The target is the bacillithiol system protein YtxJ from Flavobacteriales: MGLFNKIFGDSGEAKEEKVLPWIPLNAMQQLDLIKEKSSTKTQMIFKHSTRCGISRMVMSQFVDAYDFTEKDADLYFLDLLNFREISNEVGYKFQVMHQSPQLLVIKNGVAVAHESHGAINEMDLSKFI

The starting design is an 83-residue helical minibinder: SEEKEIKEILFLLEDVMSSQQPNPESIFKAKEFMKNHLELGVEVAKEFIEEQEKLYPDFSENDKELFKVVKEIYEELKKELAQ

Modelled complex:
Amino acid sequence: MGLFNKIFGDSGEAKEEKVLPWIPLNAMQQLDLIKEKSSTKTQMIFKHSTRCGISRMVMSQFVDAYDFTEKDADLYFLDLLNFREISNEVGYKFQVMHQSPQLLVIKNGVAVAHESHGAINEMDLSKFI
Amino acid sequence: SEEKEIKEILFLLEDVMSSQQPNPESIFKAKEFMKNHLELGVEVAKEFIEEQEKLYPDFSENDKELFKVVKEIYEELKKELAQ
Repeated sequence: MGLFNKIFGDSGEAKEEKVLPWIPLNAMQQLDLIKEKSSTKTQMIFKHSTRCGISRMVMSQFVDAYDFTEKDADLYFLDLLNFREISNEVGYKFQVMHQSPQLLVIKNGVAVAHESHGAINEMDLSKFI
Repeated sequence: SEEKEIKEILFLLEDVMSSQQPNPESIFKAKEFMKNHLELGVEVAKEFIEEQEKLYPDFSENDKELFKVVKEIYEELKKELAQ
């Protein structure tokens, strides 16, 4: 019996999940848009690996807890396995050392908060909305 | 309970896999925490690797190199446990 099944359950079973207003971050030009929009609307970037069980687990917990709408913030997901070049630019543009999973909160053109691992789900995001 | 420790080991192993190149700090943190929980660390790393193997054929070349680092951590800890 797997340790992960004991803690997380069988990930193969269908479960109705809360649908978040995810925006795929899959084009380099979106970073300029994110920086610009962050002056009037909080921008969030969730860096995750779709092929890593850890990243999926943290994202699932984040989804369960996230109570904001697309009017409150723009919420991007960044697929690290397919868009490493964009991930590199996120780190450079916002001056945050890469970790994964990682959440960045961007306001007024800068990262005002970032956390990785379990600490993502310990953040009080309402402070930035 | 062991749940908190298992979750921490998983996060540390994933962090090794998600940098653009092997990150000595990430590797060091993973090894140190798992050595302090050696039996659990070896058990969690084994299952993590088994789950990553399901996705391995789809890894980029860089991700395959990161996964290799995770497997090396596992083999080192397994050897230490067997002493």

The site on the target includes hydrophobic helical residues near the N-terminus (Leu3, Phe4, Ile7, Phe8) and further along the chain (Ile54, Met57, Val58). The rest is more polar, with Ser49, Arg51, His98, Gln99, Ser100 and His117 in loops, and Arg84 and Asn88 in a helix. All structures here are computed, and each outcome reflects how a prediction model rates the interface, with nothing measured.

Step 1. How does E14R/E47F, which replaces glutamates in the binder's first and third helices, compare with the starting design?

Result: The pair scores below the start, which remains the running best. One change reverses a charge and the other adds an aromatic ring, but the model places neither design reliably on the target, so contacts cannot explain the drop.

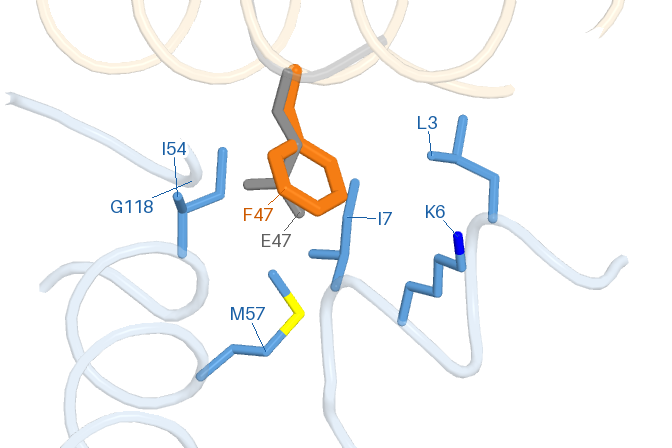
E47F with the old binder laid onto the new pose, showing the old side chain in gray, the new in orange and target residues, including Leu3, Ile7 and Ile54, in blue. Here and below, any dashes link polar atoms that lie close in one sampled model; the description keeps to bonds found in a majority of the models.

Step 2. What happens when S19A removes a hydroxyl from the loop after the binder's first helix?

Result: The change is predicted to be harmless, but it brings no gain and is not kept. The binder's position is still uncertain.

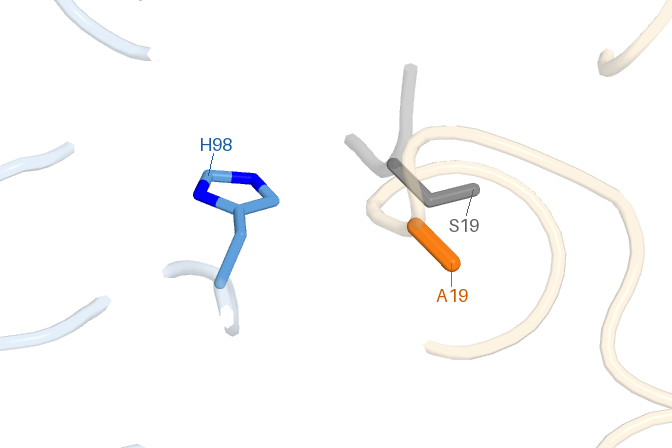
S19A, shown with target His98.

Step 3. What does L10E/E14Q do in the first helix?

Result: It underperforms in silico and is dropped. In effect, a negative charge moves from binder position 14 to position 10 at the cost of a hydrophobic side chain. Neither change can be singled out as the cause.

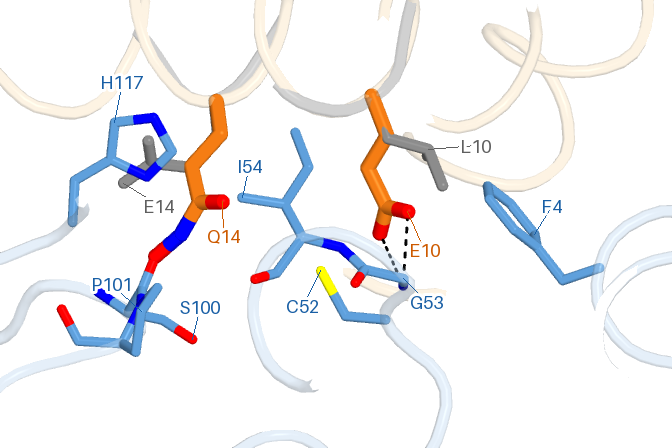
L10E/E14Q with target Phe4, Ile54 and Ser100, the old binder superimposed on the new pose.

Step 4. How does S19T fare, keeping the loop's hydroxyl and adding a methyl group?

Result: It scores about level with the start, so binder Ser19 stays. With no settled binding mode, the model makes little distinction among serine, alanine and threonine here.

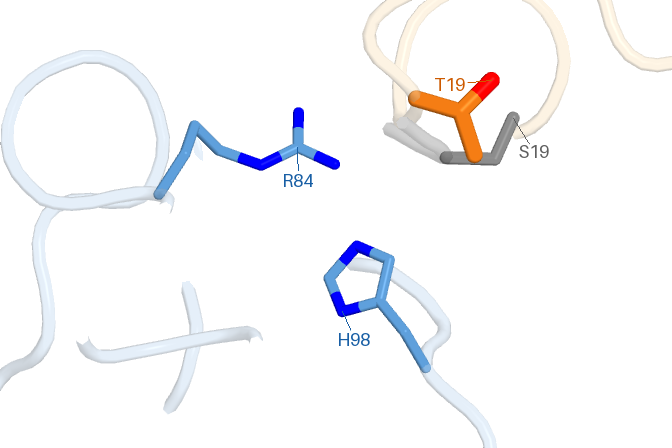
S19T beside target Arg84 and His98.

Step 5. What follows from E47V/D63N, which removes negative charges from the third and fourth helices?

Result: This variant is less likely to bind, by the model, and is set aside. There is no dependable structure to show whether either charge matters.

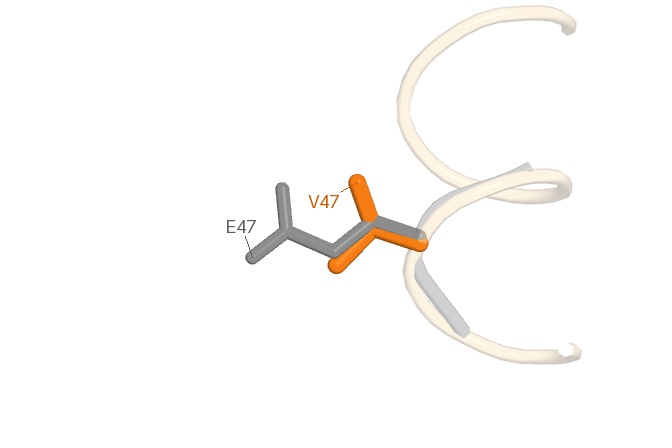
E47V with the old binder laid onto the new pose and no target residue near enough to draw.

Step 6. What is the effect of E14F, an aromatic ring in place of an acid in the first helix?

Result: Predicted affinity is lower, and binder Glu14 stays. This time the loss belongs to position 14 alone, although the placement is too uncertain to say why.

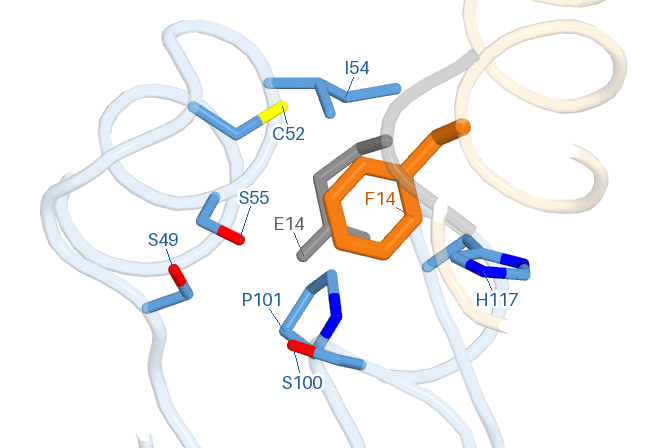
E14F among target Cys52, Ile54, Ser100 and His117.

Step 7. How does the neighboring position respond to D15M?

Result: The change is predicted to be harmful and is discarded. A short acid gives way to a flexible hydrophobic chain, again without trustworthy contacts to interpret.

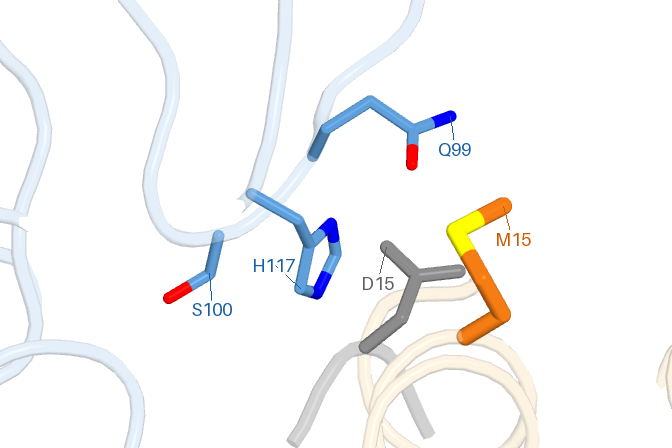
D15M near target Gln99, Ser100 and His117.

Step 8. What does L55Q do, trading a hydrophobic side chain for an amide in the third helix?

Result: It scores far above the start and becomes the running best. The model now settles on a binding mode, yet binder Gln55 makes no consistent contact with the target, so direct contacts do not explain the gain. Perhaps a polar residue here discourages competing arrangements that leucine allows.

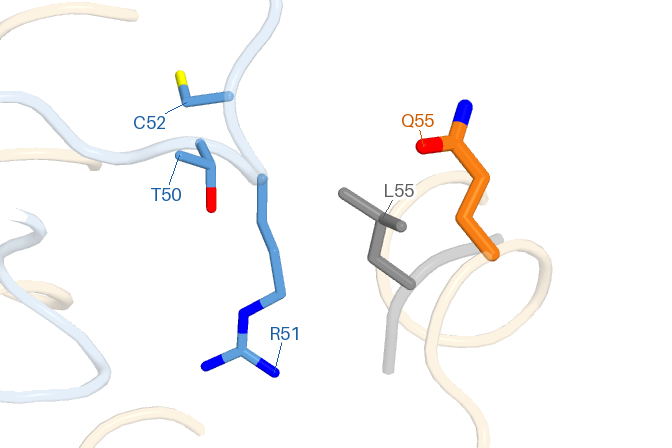
L55Q with target Thr50, Arg51 and Cys52.

Step 9. With Gln55 in the binder, what comes of S18T at the end of the first helix?

Result: The change is predicted to be helpful and is carried forward. Binder Ser18 hydrogen-bonds to target His98, including through the backbone. Thr18 preserves that bonding and also rests against target Leu80 and Ser100. Its extra methyl group probably fills a little space while the hydroxyl keeps its polar role.

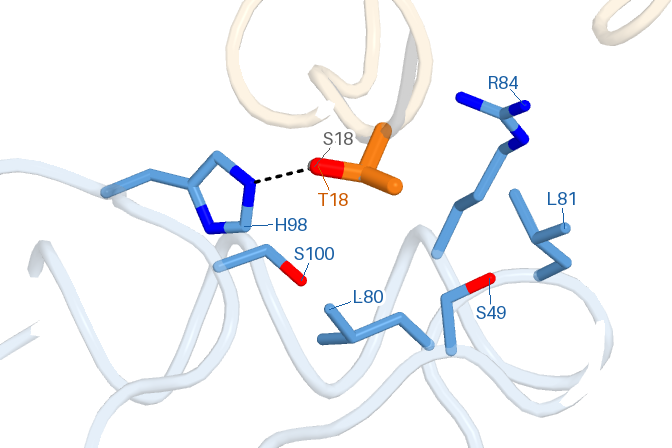
S18T among target Leu80, His98 and Ser100.

Step 10. How does F11V/Q20M, in the first helix and the following loop, compare with the running best?

Result: Predicted affinity is far lower, and neither change is kept. Binder Phe11 lies against target Ile54, Val58, Pro101, His117 and Gly118, whereas valine reaches only Ile54 and His117. Binder Met20 touches target Arg84, Glu85 and Asn88 but lacks the hydrogen bond from Gln20 to Asn88. Nearby contacts shift too, with binder Lys7 leaving target Ile54 and Met57. The missing ring is a plausible cause, though this step does not isolate it.

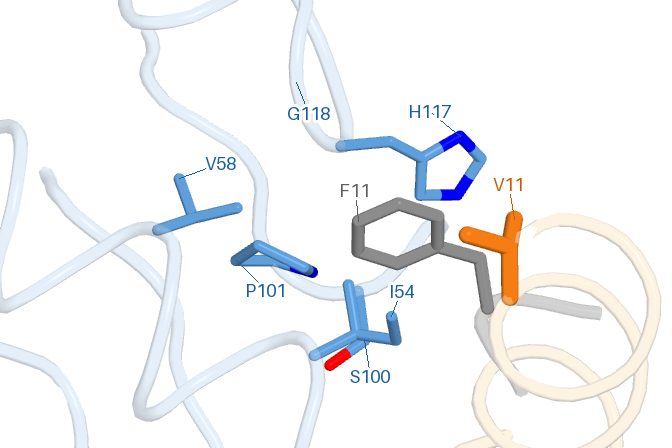
F11V with target Ile54, Val58, Pro101 and His117.

Step 11. What happens when D58A/D63Q neutralizes aspartates in the third and fourth helices?

Result: The variant underperforms the running best in silico, so both aspartates stay. Binder residue 58 only grazes target Arg51, whether aspartate or alanine. Binder Asp63, however, forms salt bridges with target Arg51 and Arg84, and glutamine offers just a hydrogen bond to Arg51. The lost charge pairing is the likelier explanation, and new contacts elsewhere do not appear to make up for it.

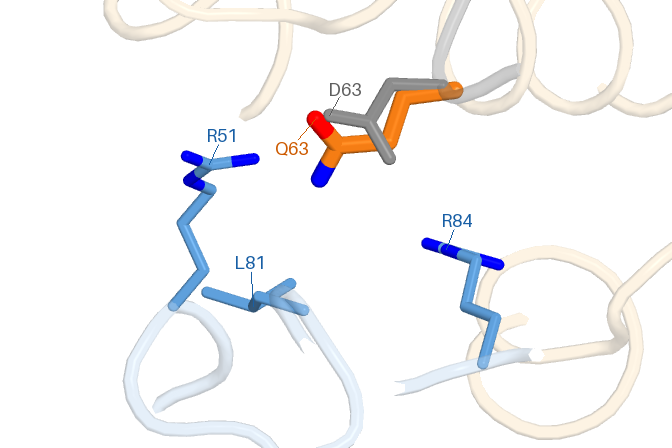
D63Q near target Arg51, Leu81 and Arg84.

Step 12. What about E25A/E47L, which makes glutamates in the second and third helices nonpolar?

Result: Predicted affinity is about the same, and the running best stands. Binder residue 25 loses steady contact with target Met97. Binder Glu47 lies against target Met1, Leu3 and Phe4 and hydrogen-bonds to the backbone of Leu3 and Phe4, while Leu47 merely touches Leu3. These interactions may add little net benefit, as often happens when water can satisfy the same polar groups.

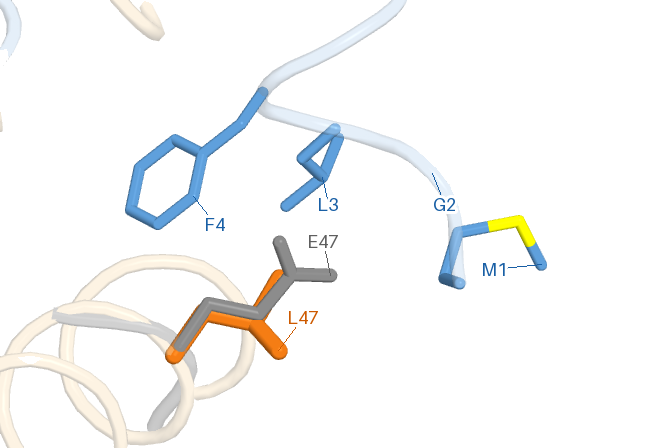
E47L beside target Met1, Gly2, Leu3 and Phe4.

Step 13. How does D15L fare, swapping a carboxylate for a branched hydrocarbon?

Result: By the model, the design is much less likely to bind, and the change is rejected. Binder Asp15 hydrogen-bonds to target His117 and the backbone of Ser100. Leucine touches target His98 and Gln99, but its side chain cannot make those bonds. Together with the earlier methionine, this suggests that the position needs a hydrogen-bond acceptor more than hydrophobic bulk.

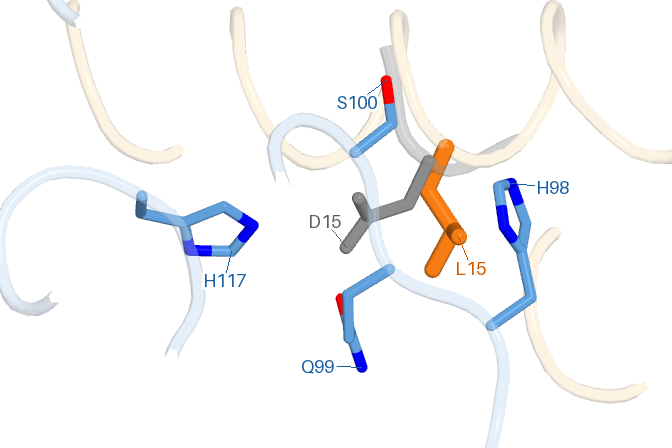
D15L with target His98, Gln99, Ser100 and His117.

Step 14. What is the effect of T18I, which keeps the branching but replaces the hydroxyl with an ethyl group?

Result: It scores far below the running best, so binder Thr18 stays. Isoleucine touches target Leu80, His98, Gln99 and Ser100 and has backbone hydrogen bonds to Arg84 and His98, but the side-chain bond to His98 is gone. Broader contact apparently cannot replace a well-placed hydroxyl, which serine and threonine both supply.

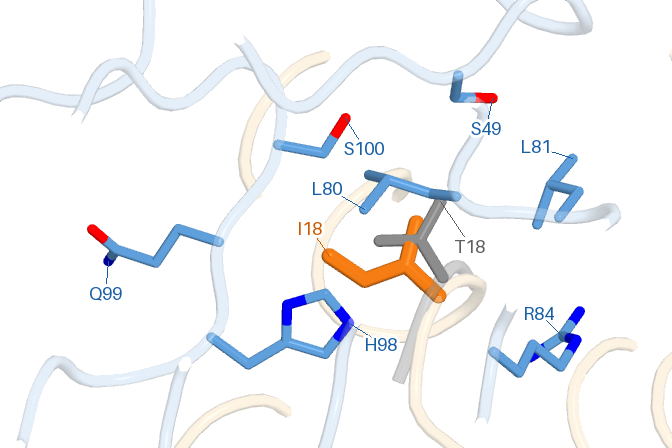
T18I among target Leu80, Arg84, His98 and Ser100.

Step 15. What does E14D/S26H do, shortening an acid in the first helix and adding an imidazole to the second?

Result: The pair outperforms the running best in silico, and both changes are carried forward. Binder Glu14 hydrogen-bonds to target Ser55 and Ser100, while Asp14 bonds to Ser49 and Ser100 and stays against Cys52. Binder Ser26 hardly reaches target Met97, whereas His26 leans on target His98 and hydrogen-bonds to its backbone. Elsewhere, binder Leu10 gains contact with target Phe8, and binder Gln55 gives up a hydrogen bond that it had by now formed to the backbone of target Arg51. Either change, or both, could account for the gain.

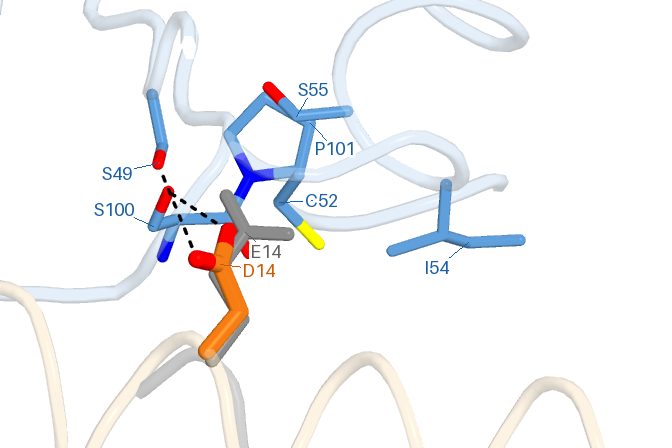
E14D near target Ser49, Cys52, Ser55 and Ser100.

Step 16. How does the end of the first helix respond to a negative charge, with T18D?

Result: The change is predicted to be harmful and is not adopted. Binder Asp18 hydrogen-bonds to target Ser49 and Ser100 but loses threonine's side-chain bond to His98 and its contact with Leu80. Binder Asp14 also loses its bond to target Ser100, suggesting that the neighboring carboxylates compete for the same partners.

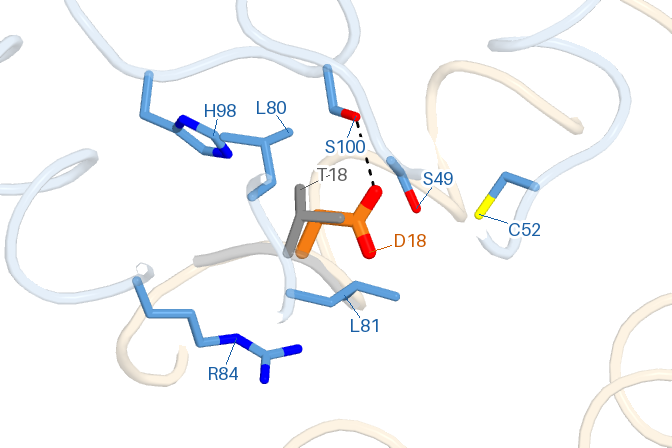
T18D with target Ser49, Leu80, His98 and Ser100.

Step 17. What comes of L66Q, a leucine-to-glutamine swap in the fourth helix?

Result: The variant is about as likely to bind as the running best, by the model, and binder Leu66 is retained. Either side chain only brushes target Arg84, which suggests a peripheral position. The contact of binder Leu10 with target Phe8 and the backbone bond of binder Thr18 to target His98 drop out without evident cost.

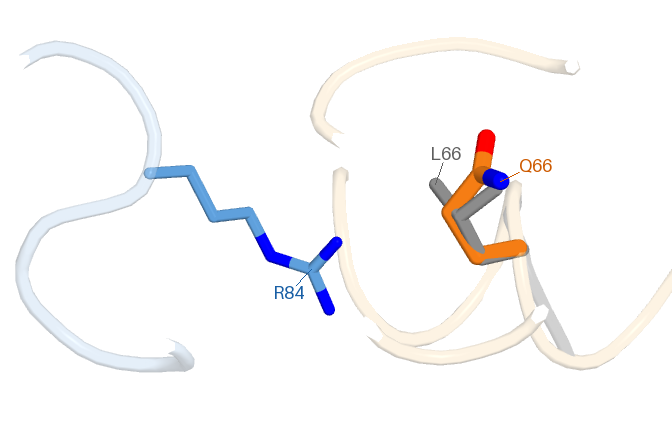
L66Q beside target Arg84.

Step 18. What happens when F11S puts a small polar side chain in place of the ring?

Result: Predicted affinity is lower, so binder Phe11 stays. Serine still touches target His117 but loses Ile54, Val58, Pro101 and Gly118. Made alone, this change shows that the model prefers phenylalanine, probably because the ring spans a largely hydrophobic patch.

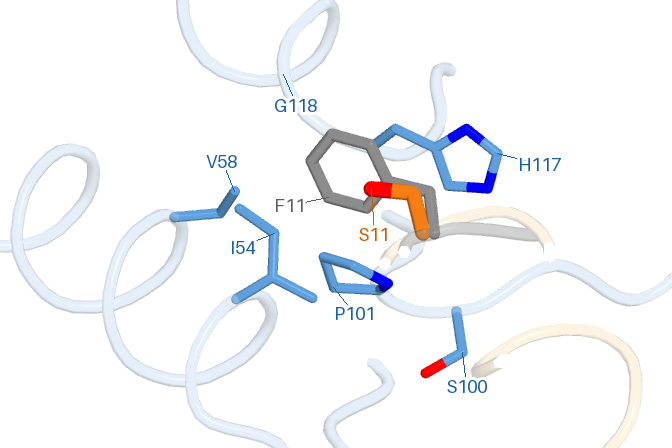
F11S among target Ile54, Val58, Pro101 and His117.

Step 19. How does K7R/F11L fare, preserving positive charge at one position and hydrophobic character at the other?

Result: It underperforms in silico by a wide margin and is discarded. Binder Arg7 keeps lysine's contacts with target Ile7 and Ile54 but loses Met57. Binder Leu11, like valine before it, reaches only target Ile54 and His117. This fits a need for a broad ring at position 11, although the arginine may share responsibility.

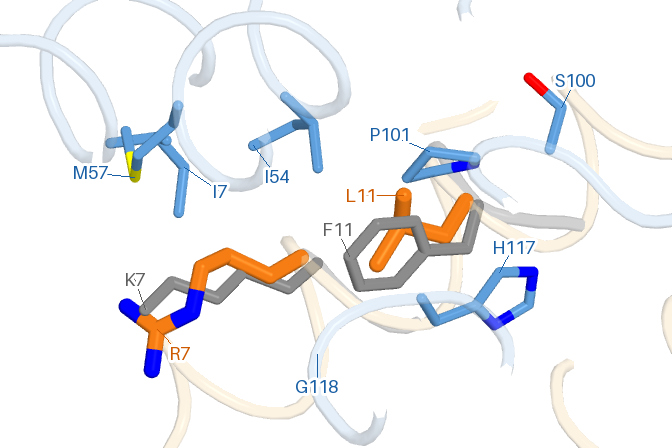
K7R/F11L with target Ile7, Ile54, Met57 and His117.

The best design overall carries E14D/S18T/S26H/L55Q, scores far above the start and has a confidently predicted interface: SEEKEIKEILFLLDDVMTSQQPNPEHIFKAKEFMKNHLELGVEVAKEFIEEQEKQYPDFSENDKELFKVVKEIYEELKKELAQ

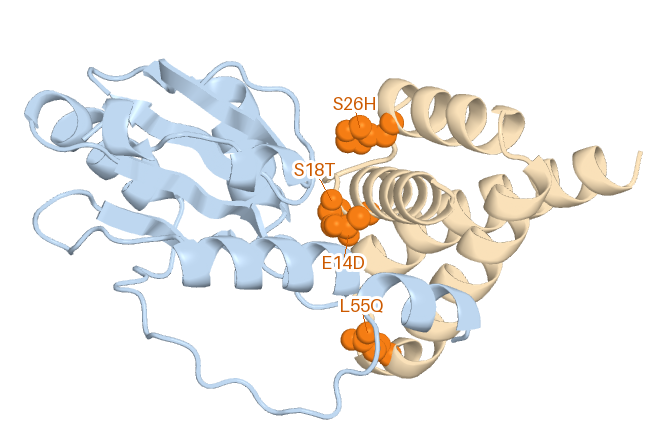
The whole final complex, with the target in pale blue, the binder in pale orange and side chains that differ from the start as orange spheres.

The predictions favor a binder whose first helix matches both the hydrophobic and the polar parts of the site. Binder Ile6, Lys7 and Leu10 together cover the target's N-terminal helix, Ile54 and Met57, while a large aromatic residue at binder position 11 stretches from target Ile54 and Val58 to His117. Short polar side chains follow. Binder Asp15 bonds to target Ser100 and His117, and binder Thr18 combines a hydroxyl for target His98 with modest bulk against Leu80. Binder Asp14 and His26, favored as a pair, extend this network around target Ser49, His98 and Ser100.

Further along the binder, the model strongly prefers glutamine to leucine at position 55, for reasons the contacts leave open. It also appears to favor an acid at position 63, facing target Arg51 and Arg84, though that position is only changed alongside others. Binder position 66 looks tolerant, as do 25 and 47 when changed together to alanine and leucine. The predictions argue against shrinking the binder's Phe11, putting hydrophobic side chains in place of its hydrogen-bonding residues at 14, 15 or 18, and adding an acid at 18 beside Asp14.